# Nanobody substitutions against an Asp23/Gls24 family protein

Target, an Asp23/Gls24 family envelope stress response protein from Erysipelotrichaceae (possibly one domain of it): MAQDYVVLNEKNENGLIAINKTVFKSIAEISIDDIENAIRVPQARFTKPLTVKVDDNQLHITADIKVKYGANVAATCELVQNKIYENIVFMTGFKPADVTVNVIDFEI

Starting nanobody, numbered sequentially along the chain: QVQLQESGGGLVQAGGSLRLSCAASGSISGIALWGWYRQAPGKQREFVAISLGTRTLYAGSVKGRFTISRDNAKNTVYLQMNSLEPEDTAVYYCNVQQGSDEYWGQGTQVTVSA

Folding the sequences together gives this model.
């Protein structure tokens, strides 16, 4: 079931704690900006470079990035993937089900 | 409905310190995302720091020099800026994300002279 939030706790007499998927989007954007050879693609009318989906309380993140010309592509993607995962776990305690990084172009 | 008001900006010499404050005029959840962003003339707005619960993240360019903190009783977030450099000159904006809502302040100018 698609959701706009992730639930952090089991429901109890005090209710639920939930984090909106826009928080995860912000953390992912920040994470990409921290990787030297990765370039965040701005969102535009026909471009949605960062997708956050929550389905059955599973967090899925897809990031489309550019990589600096001459950089190691595989290493850069791994750094981005790890940074997004690590920052989300650090900030929220919630583990993403997956983090997908796509290289859509190169920047000189 | 939440309104944010930044204060504490000003002119300071390189190496100096400033403390920014952002007071919210409504109820803010303990799991709201608080943030500081900045925009220098001719540049895009960039991330400075965020706070969620007890956790914080910083932009690499300010890590070790800037500290974000919160006072939940005063509904206020702070940015302590130490060892300021001319490159830190910008308008600083407070941001809060709560539920599906996002709020921005009007900004406060920070100017660091050489």
């Amino acid at each position: 079931m698609a959701q706009d939030y992730v639930v952090l706790n089991e429901k109890n007499e005090n209710g639920l704690i939930a984090i909106n998927k826009t928080v995860f989007k912000s953390i992912a954007e920040i994470s990409i900006d921290d990787i030297e050879n990765a370039i965040r693609v701005p969102q535009a009318r026909f471009t949605k470079p960062l997708t956050v989906k929550v389905d059955d309380n599973q967090l899925h993140i897809t990031a489309d990035i550019k990589v600096k010309y001459g950089a190691n592509v595989a290493a850069t993607c791994e750094l981005v993937q790890n940074k997004i995962y690590e920052n989300i776990v650090f900030m929220t305690g919630f583990k993403p089900a997956d983090v997908t990084v796509n290289v859509i172009d190169f920047e000189i | 409905q939440v309104q944010l008001q930044e204060s504490g900006g000003g002119l300071v010499q390189a190496g100096g310190s400033l403390r920014l404050s952002c007071a919210a005029s409504g109820s803010i959840s303990g799991i709201a995302l608080w943030g500081w962003y900045r925009q220098a003339p001719g540049k895009q707005r960039e991330f400075v720091a965020i706070s969620l619960g007890t956790r914080t993240l910083y932009a690499g360019s300010v890590k070790g020099r800037f500290t974000i903190s919160r006072d939940n009783a005063k509904n206020t977030v702070y940015l302590q800026m130490n060892s300021l450099e001319p490159e830190d000159t910008a308008v600083y904006y407070c941001n809060v994300q709560q539920g599906s809502d996002e709020y921005w302040g009007q900004g406060t100018q920070v100017t660091v002279s050489a």

All structures and binding outcomes here were computed, and none was measured.

## 1. Leu33Arg and Leu52Ile

With Leu33Arg in CDR1 and Leu52Ile in CDR2, the binder was expected to bind far less tightly than the starting baseline. The leucines had rested against target Val23 and Met91, respectively, whereas the mutant could not be placed reliably. A charge beside valine may have been costly, though neither substitution was tested alone.

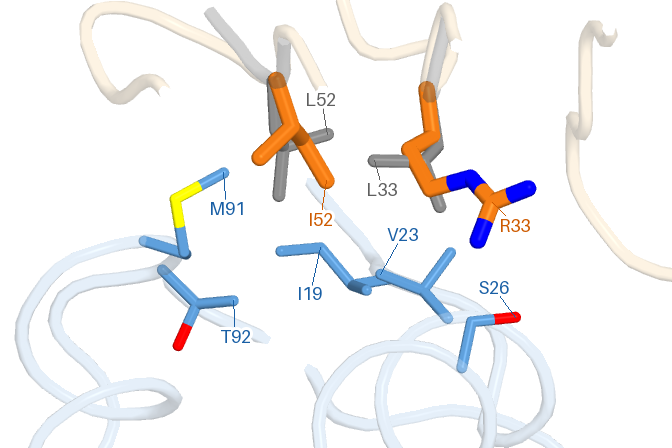
Leu33Arg and Leu52Ile laid onto the earlier pose near target Val23 and Met91, with old side chains gray, new ones orange and target residues blue. Dashes in these pictures mark polar contacts in a single prediction; some don't hold up in repeat predictions, and the text doesn't count them.

## 2. Gln97Ser and Gly99His

The CDR3 mutant Gln97Ser/Gly99His had a much lower predicted affinity than the baseline. Gln97 had hydrogen-bonded to target Thr22 and Ser26, but serine, perhaps too short, only grazed Thr22. His99 kept glycine's faint contact with target Asn20 and lost that with Thr22.

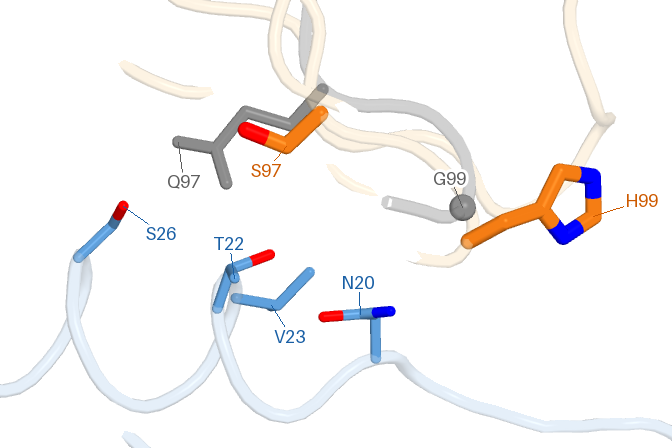
Gln97Ser and Gly99His with target Asn20, Thr22, Val23 and Ser26.

## 3. Leu57Asn

For Leu57Asn in CDR2, predicted binding suffered badly. Leucine had lain against target Asn87 and Met91, and the mutant had no dependable placement. Asparagine is similar in size but polar, suggesting that hydrophobic contact mattered here.

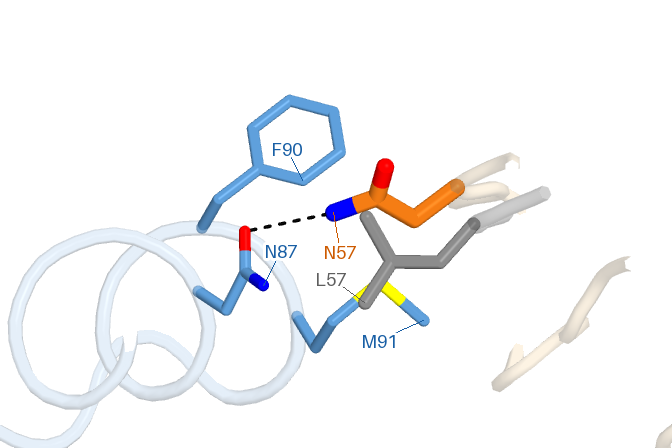
Leu57Asn with target Asn87, Phe90 and Met91.

## 4. Leu57Val and Gly99His

The Leu57Val/Gly99His mutant probably bound far less strongly, by prediction. Val57 kept target Met91 but exchanged Asn87 for Ile30 and Phe90. His99 only brushed target Asn20, and binder Gln97 lost its hydrogen bond to target Thr22. Either substitution could have been responsible.

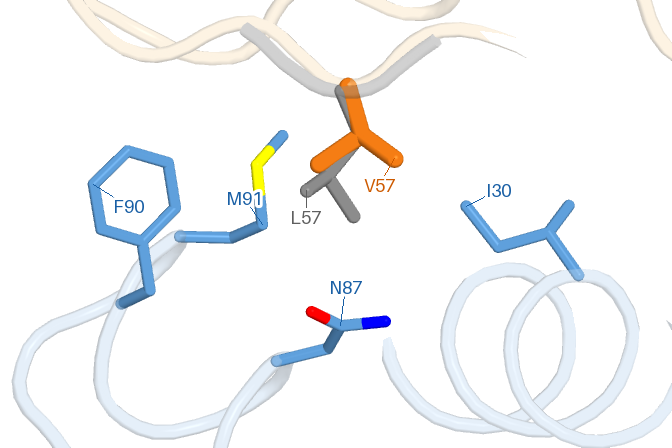
Leu57Val with target Ile30, Asn87, Phe90 and Met91.

## 5. Leu52Tyr and Gly99His

For Leu52Tyr with Gly99His, the computed verdict was strongly unfavorable. Tyr52 reached beyond target Met91 to Ile19, Val23 and Thr92, while His99 made no lasting contact. Binder Gln97 again lost its bond to target Thr22. Each mutant carrying His99 had fared poorly, so tyrosine could not be singled out.

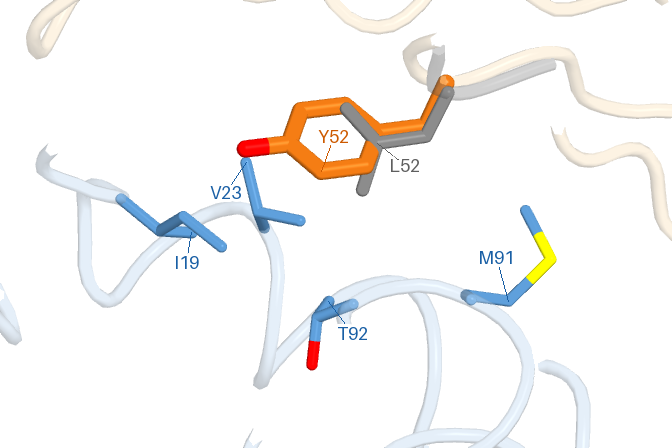
Leu52Tyr with target Ile19, Val23, Met91 and Thr92.

## 6. Gly53Leu

Predicted binding after Gly53Leu in CDR2 was stronger. Glycine had made no lasting contact, whereas leucine brushed Leu8 in a target loop. A little added hydrophobic contact, or a less flexible CDR2, may have helped. This mutant became the baseline.

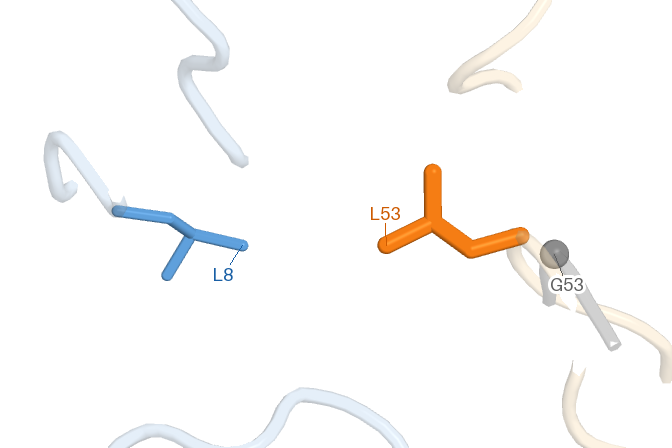
Gly53Leu with target Leu8.

## 7. Leu52Trp and Ser100Ala

With Leu52Trp and the CDR3 substitution Ser100Ala, the binder was expected to bind much less tightly. Like tyrosine, Trp52 added target Ile19, Val23 and Thr92 to Met91. Ala100 grazed target Asn20 as serine had, and the backbone of binder Gly60 gained a hydrogen bond to target Asp34. These gains did not explain the loss, although the bulky ring may have altered the fit.

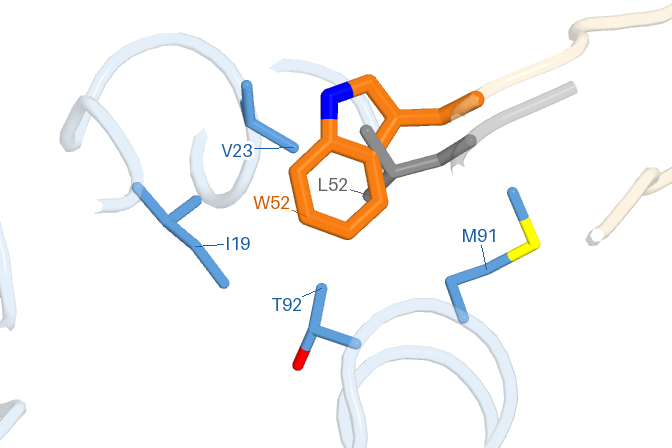
Leu52Trp with target Ile19, Val23, Met91 and Thr92.

## 8. Ile50Phe and Gly99Gln

The Ile50Phe/Gly99Gln mutant had about the same predicted affinity as the baseline. In CDR2, Phe50 kept target Ile30 but traded Met91 for Ser26 and Ile27, plausibly an even exchange. Gln99 lightly touched target Asn20 and no longer Thr22. Neither substitution was kept.

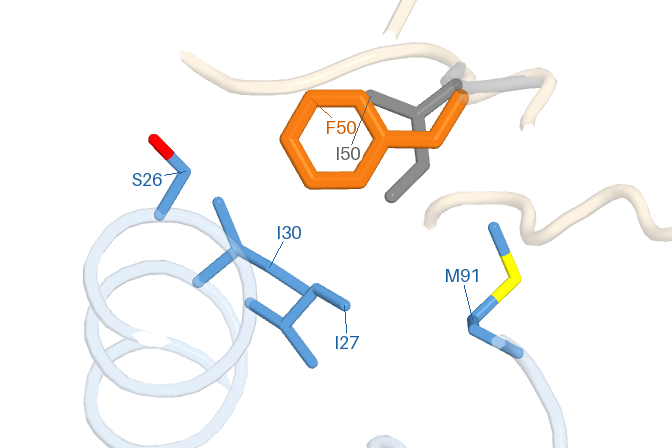
Ile50Phe with target Ser26, Ile27, Ile30 and Met91.

## 9. Ile31Leu and Leu52Met

As for Ile31Leu in CDR1 with Leu52Met, modelled binding suffered greatly. Ile31 had skimmed target Ile17, Ala18 and Ile19, while leucine settled against Ile17 alone. Met52 kept target Met91 and added Thr92. Both substitutions preserved hydrophobicity, and the contacts offered no clear explanation.

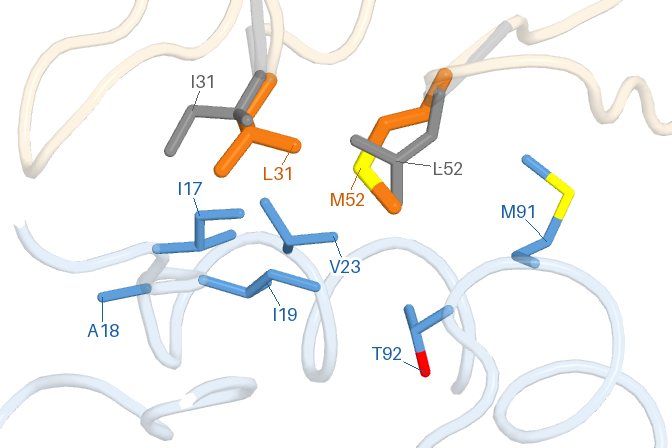
Ile31Leu and Leu52Met with target Ile17, Ala18, Ile19, Met91 and Thr92.

## 10. Leu57Phe

The Leu57Phe mutant was predicted to bind far less strongly. Phenylalanine retained target Asn87 and Met91 and also reached Ile30. Taken with the asparagine result, this suggested that the site needed leucine's shape as well as its hydrophobicity.

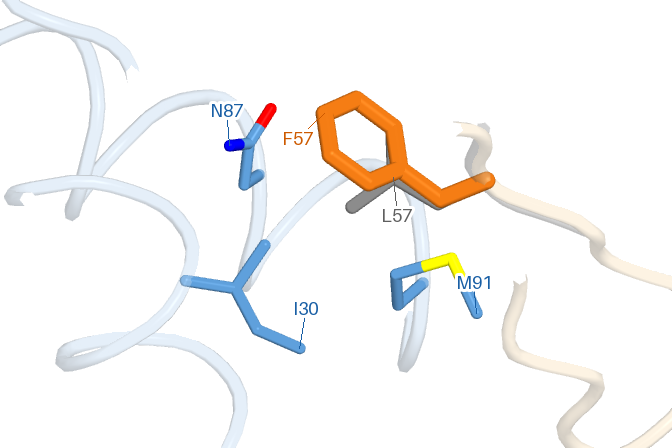
Leu57Phe with target Ile30, Asn87 and Met91.

## 11. Thr56Ser and Ser100Asp

For Thr56Ser in CDR2 with Ser100Asp, the computed verdict was favorable. Ser56 grazed target Phe90 and Met91, and Asp100 grazed Asn20, just as their predecessors had, so their contacts did not explain the gain. Both were carried into the new baseline, in which the backbone of binder Gly99 hydrogen-bonded to target Thr22.

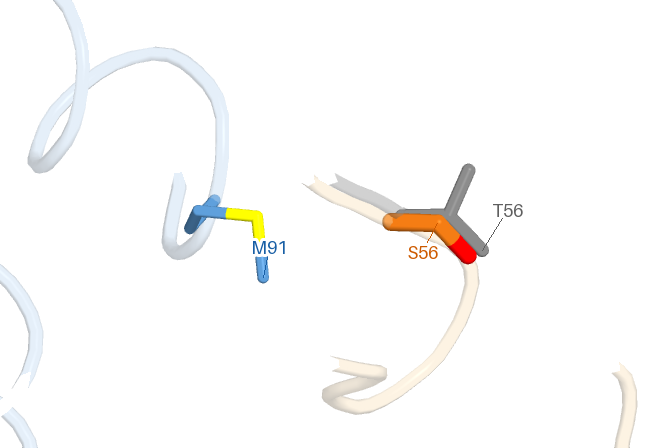
Thr56Ser with target Met91.

## 12. Ser56Trp and Gly99Asn

Modelled binding after Ser56Trp and Gly99Asn was weaker. Despite its size, Trp56 still only skimmed target Phe90 and Met91. Asn99 brushed target Asn20 and lacked glycine's backbone bond to Thr22, a possible cost. Binder Ile31 moved into fuller contact with target Ile19.

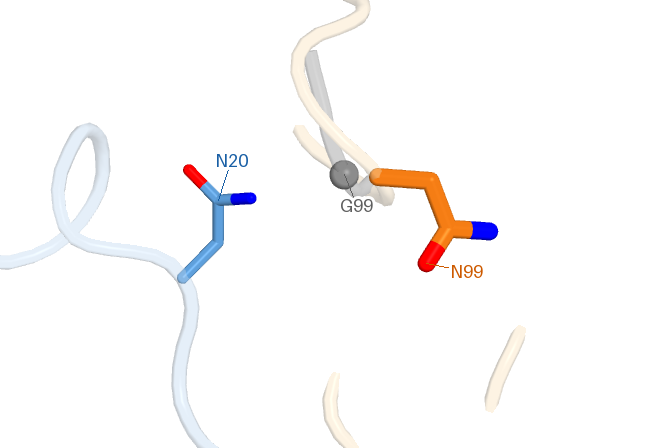
Gly99Asn with target Asn20.

## 13. Leu52Ile and Leu57Phe

With Leu52Ile and Leu57Phe, the binder was expected to bind far less tightly. Both kept the leucines' contacts, with Ile52 adding target Ile19 and Val23, and Phe57 adding Ile30 and Phe90. Phe57 had already been damaging alone and may have been enough to cause the loss.

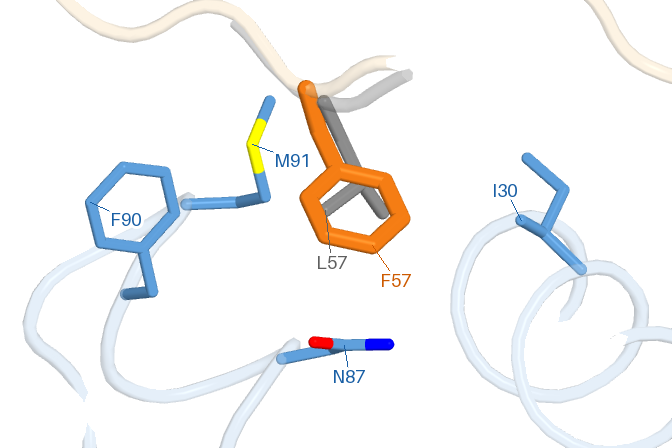
Leu57Phe with target Ile30, Asn87, Phe90 and Met91.

## 14. Arg55Val and Gly99Thr

The Arg55Val/Gly99Thr mutant had a much lower computed affinity. In CDR2, Val55 met target Phe90 and Met91 as arginine had. Thr99 preserved the backbone bond to target Thr22, and binder Leu57 gained target Phe90. The contacts left the drop unexplained, though arginine's long side chain may have covered this patch better.

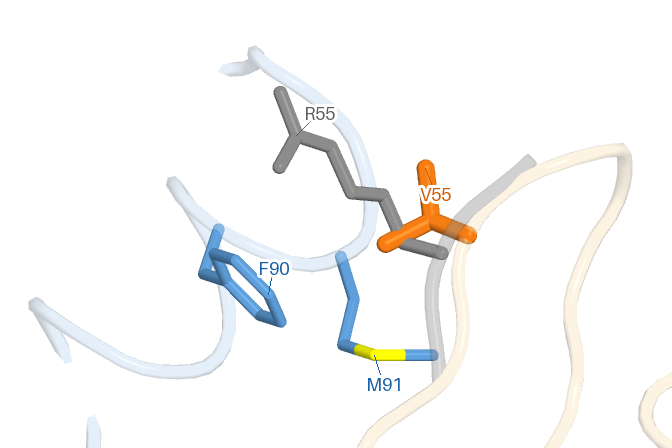
Arg55Val with target Phe90 and Met91.

## 15. Leu33Ile and Ser56Tyr

In the case of Leu33Ile with Ser56Tyr, predicted binding suffered heavily. Ile33 still lay against target Val23, and Tyr56 remained marginal at Phe90 and Met91. The contacts revealed no cause, but both mutants with an aromatic residue at binder position 56 had now lost ground.

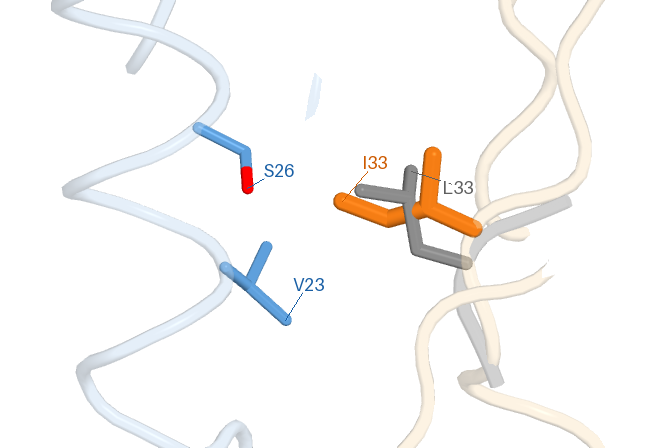
Leu33Ile with target Val23 and Ser26.

## 16. Leu53Gly and Leu57Asn

The Leu53Gly/Leu57Asn mutant was modelled as binding far less strongly. Reverting to Gly53 removed light contacts with target Leu8 and Ile19. Asn57 stayed against target Met91 and hydrogen-bonded to Asn87, but the bond apparently could not make up for losing both leucines.

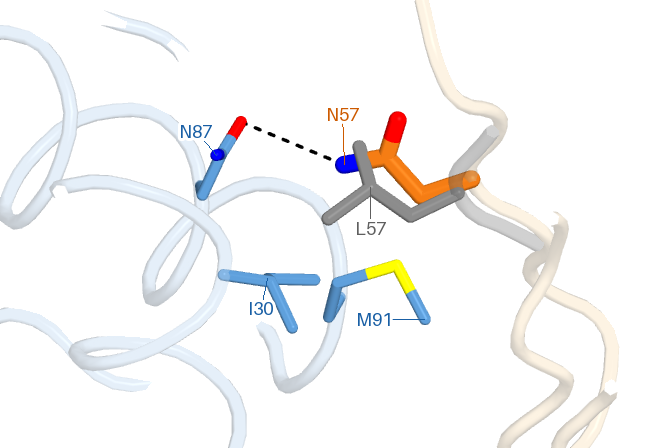
Leu57Asn with target Ile30, Asn87 and Met91.

## 17. Ile31Thr and Gln97Leu

For Ile31Thr with Gln97Leu, the predicted verdict was favorable. Where isoleucine had only skimmed target Ile17, Ala18 and Ile19, Thr31 hydrogen-bonded to the Ala18 backbone and sat against Ile19. Threonine's hydroxyl and methyl groups plausibly suited this strand, which offered both polar backbone and a hydrophobic side chain.

Leu97 gave up glutamine's bond to target Ser26 and lightly touched Thr22, Val23 and Ser26, while binder Leu52 gained target Val23. Both substitutions were kept, and their effects could not be separated.

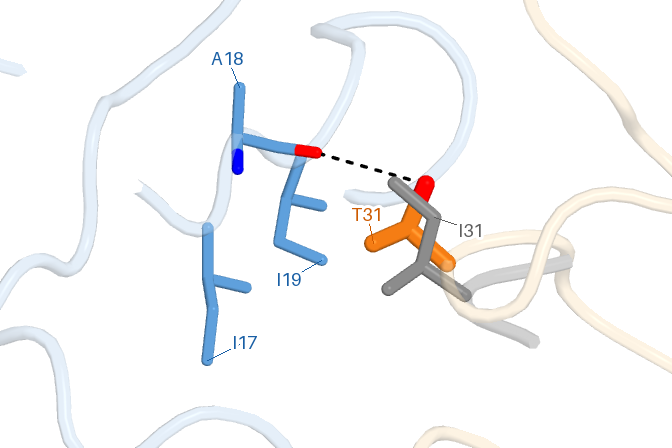
Ile31Thr with target Ile17, Ala18 and Ile19.

## Final design and target preferences

The best design carried Ile31Thr, Gly53Leu, Thr56Ser, Gln97Leu and Ser100Asp. It had a confidently modelled interface and was predicted to bind far better than the start.

Final sequence: QVQLQESGGGLVQAGGSLRLSCAASGSISGTALWGWYRQAPGKQREFVAISLLTRSLYAGSVKGRFTISRDNAKNTVYLQMNSLEPEDTAVYYCNVLQGDDEYWGQGTQVTVSA

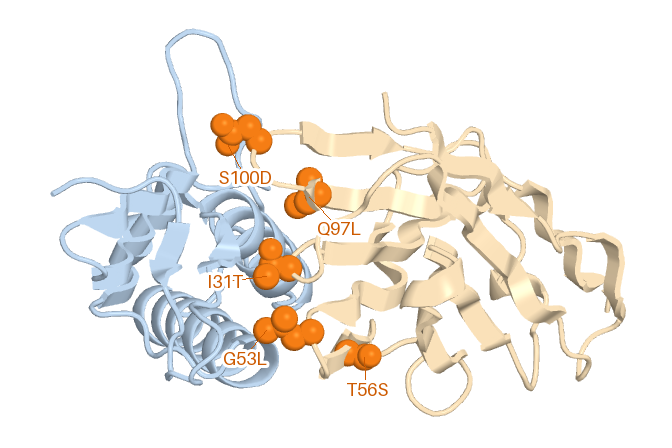
The final complex, with the target pale blue, the binder pale orange and side chains that differ from the start as orange spheres.

The predictions favored hydrophobic cover over the target's helical residues Val23, Ile30, Phe90 and Met91. Binder Ile50, Leu52, Arg55 and Leu57 converged on target Met91, with Arg55 also meeting Phe90. Binder Leu33 and Leu52 covered target Val23, and framework Phe47 joined Ile50 at target Ile30. Leucine at binder position 57 had the clearest support. Leu33, Leu52 and Arg55 also seemed worth preserving, although they were only replaced in double mutants. Position 50 appeared to tolerate phenylalanine.

Around this core, the predictions favored binder Leu53 near target Leu8 and, as pairs, Thr31 with Leu97 and Ser56 with Asp100. Binder Thr31 and Gly99 supplied hydrogen bonds to target Ala18 and Thr22, respectively, while a glutamine at 97 was dispensable.

The choices to avoid, on these predictions, were polar or aromatic residues at binder position 57 and, less certainly, aromatics at 52 or 56 and histidine at 99. Reaching more target residues was often no advantage, and the fit of each side chain appeared to matter more.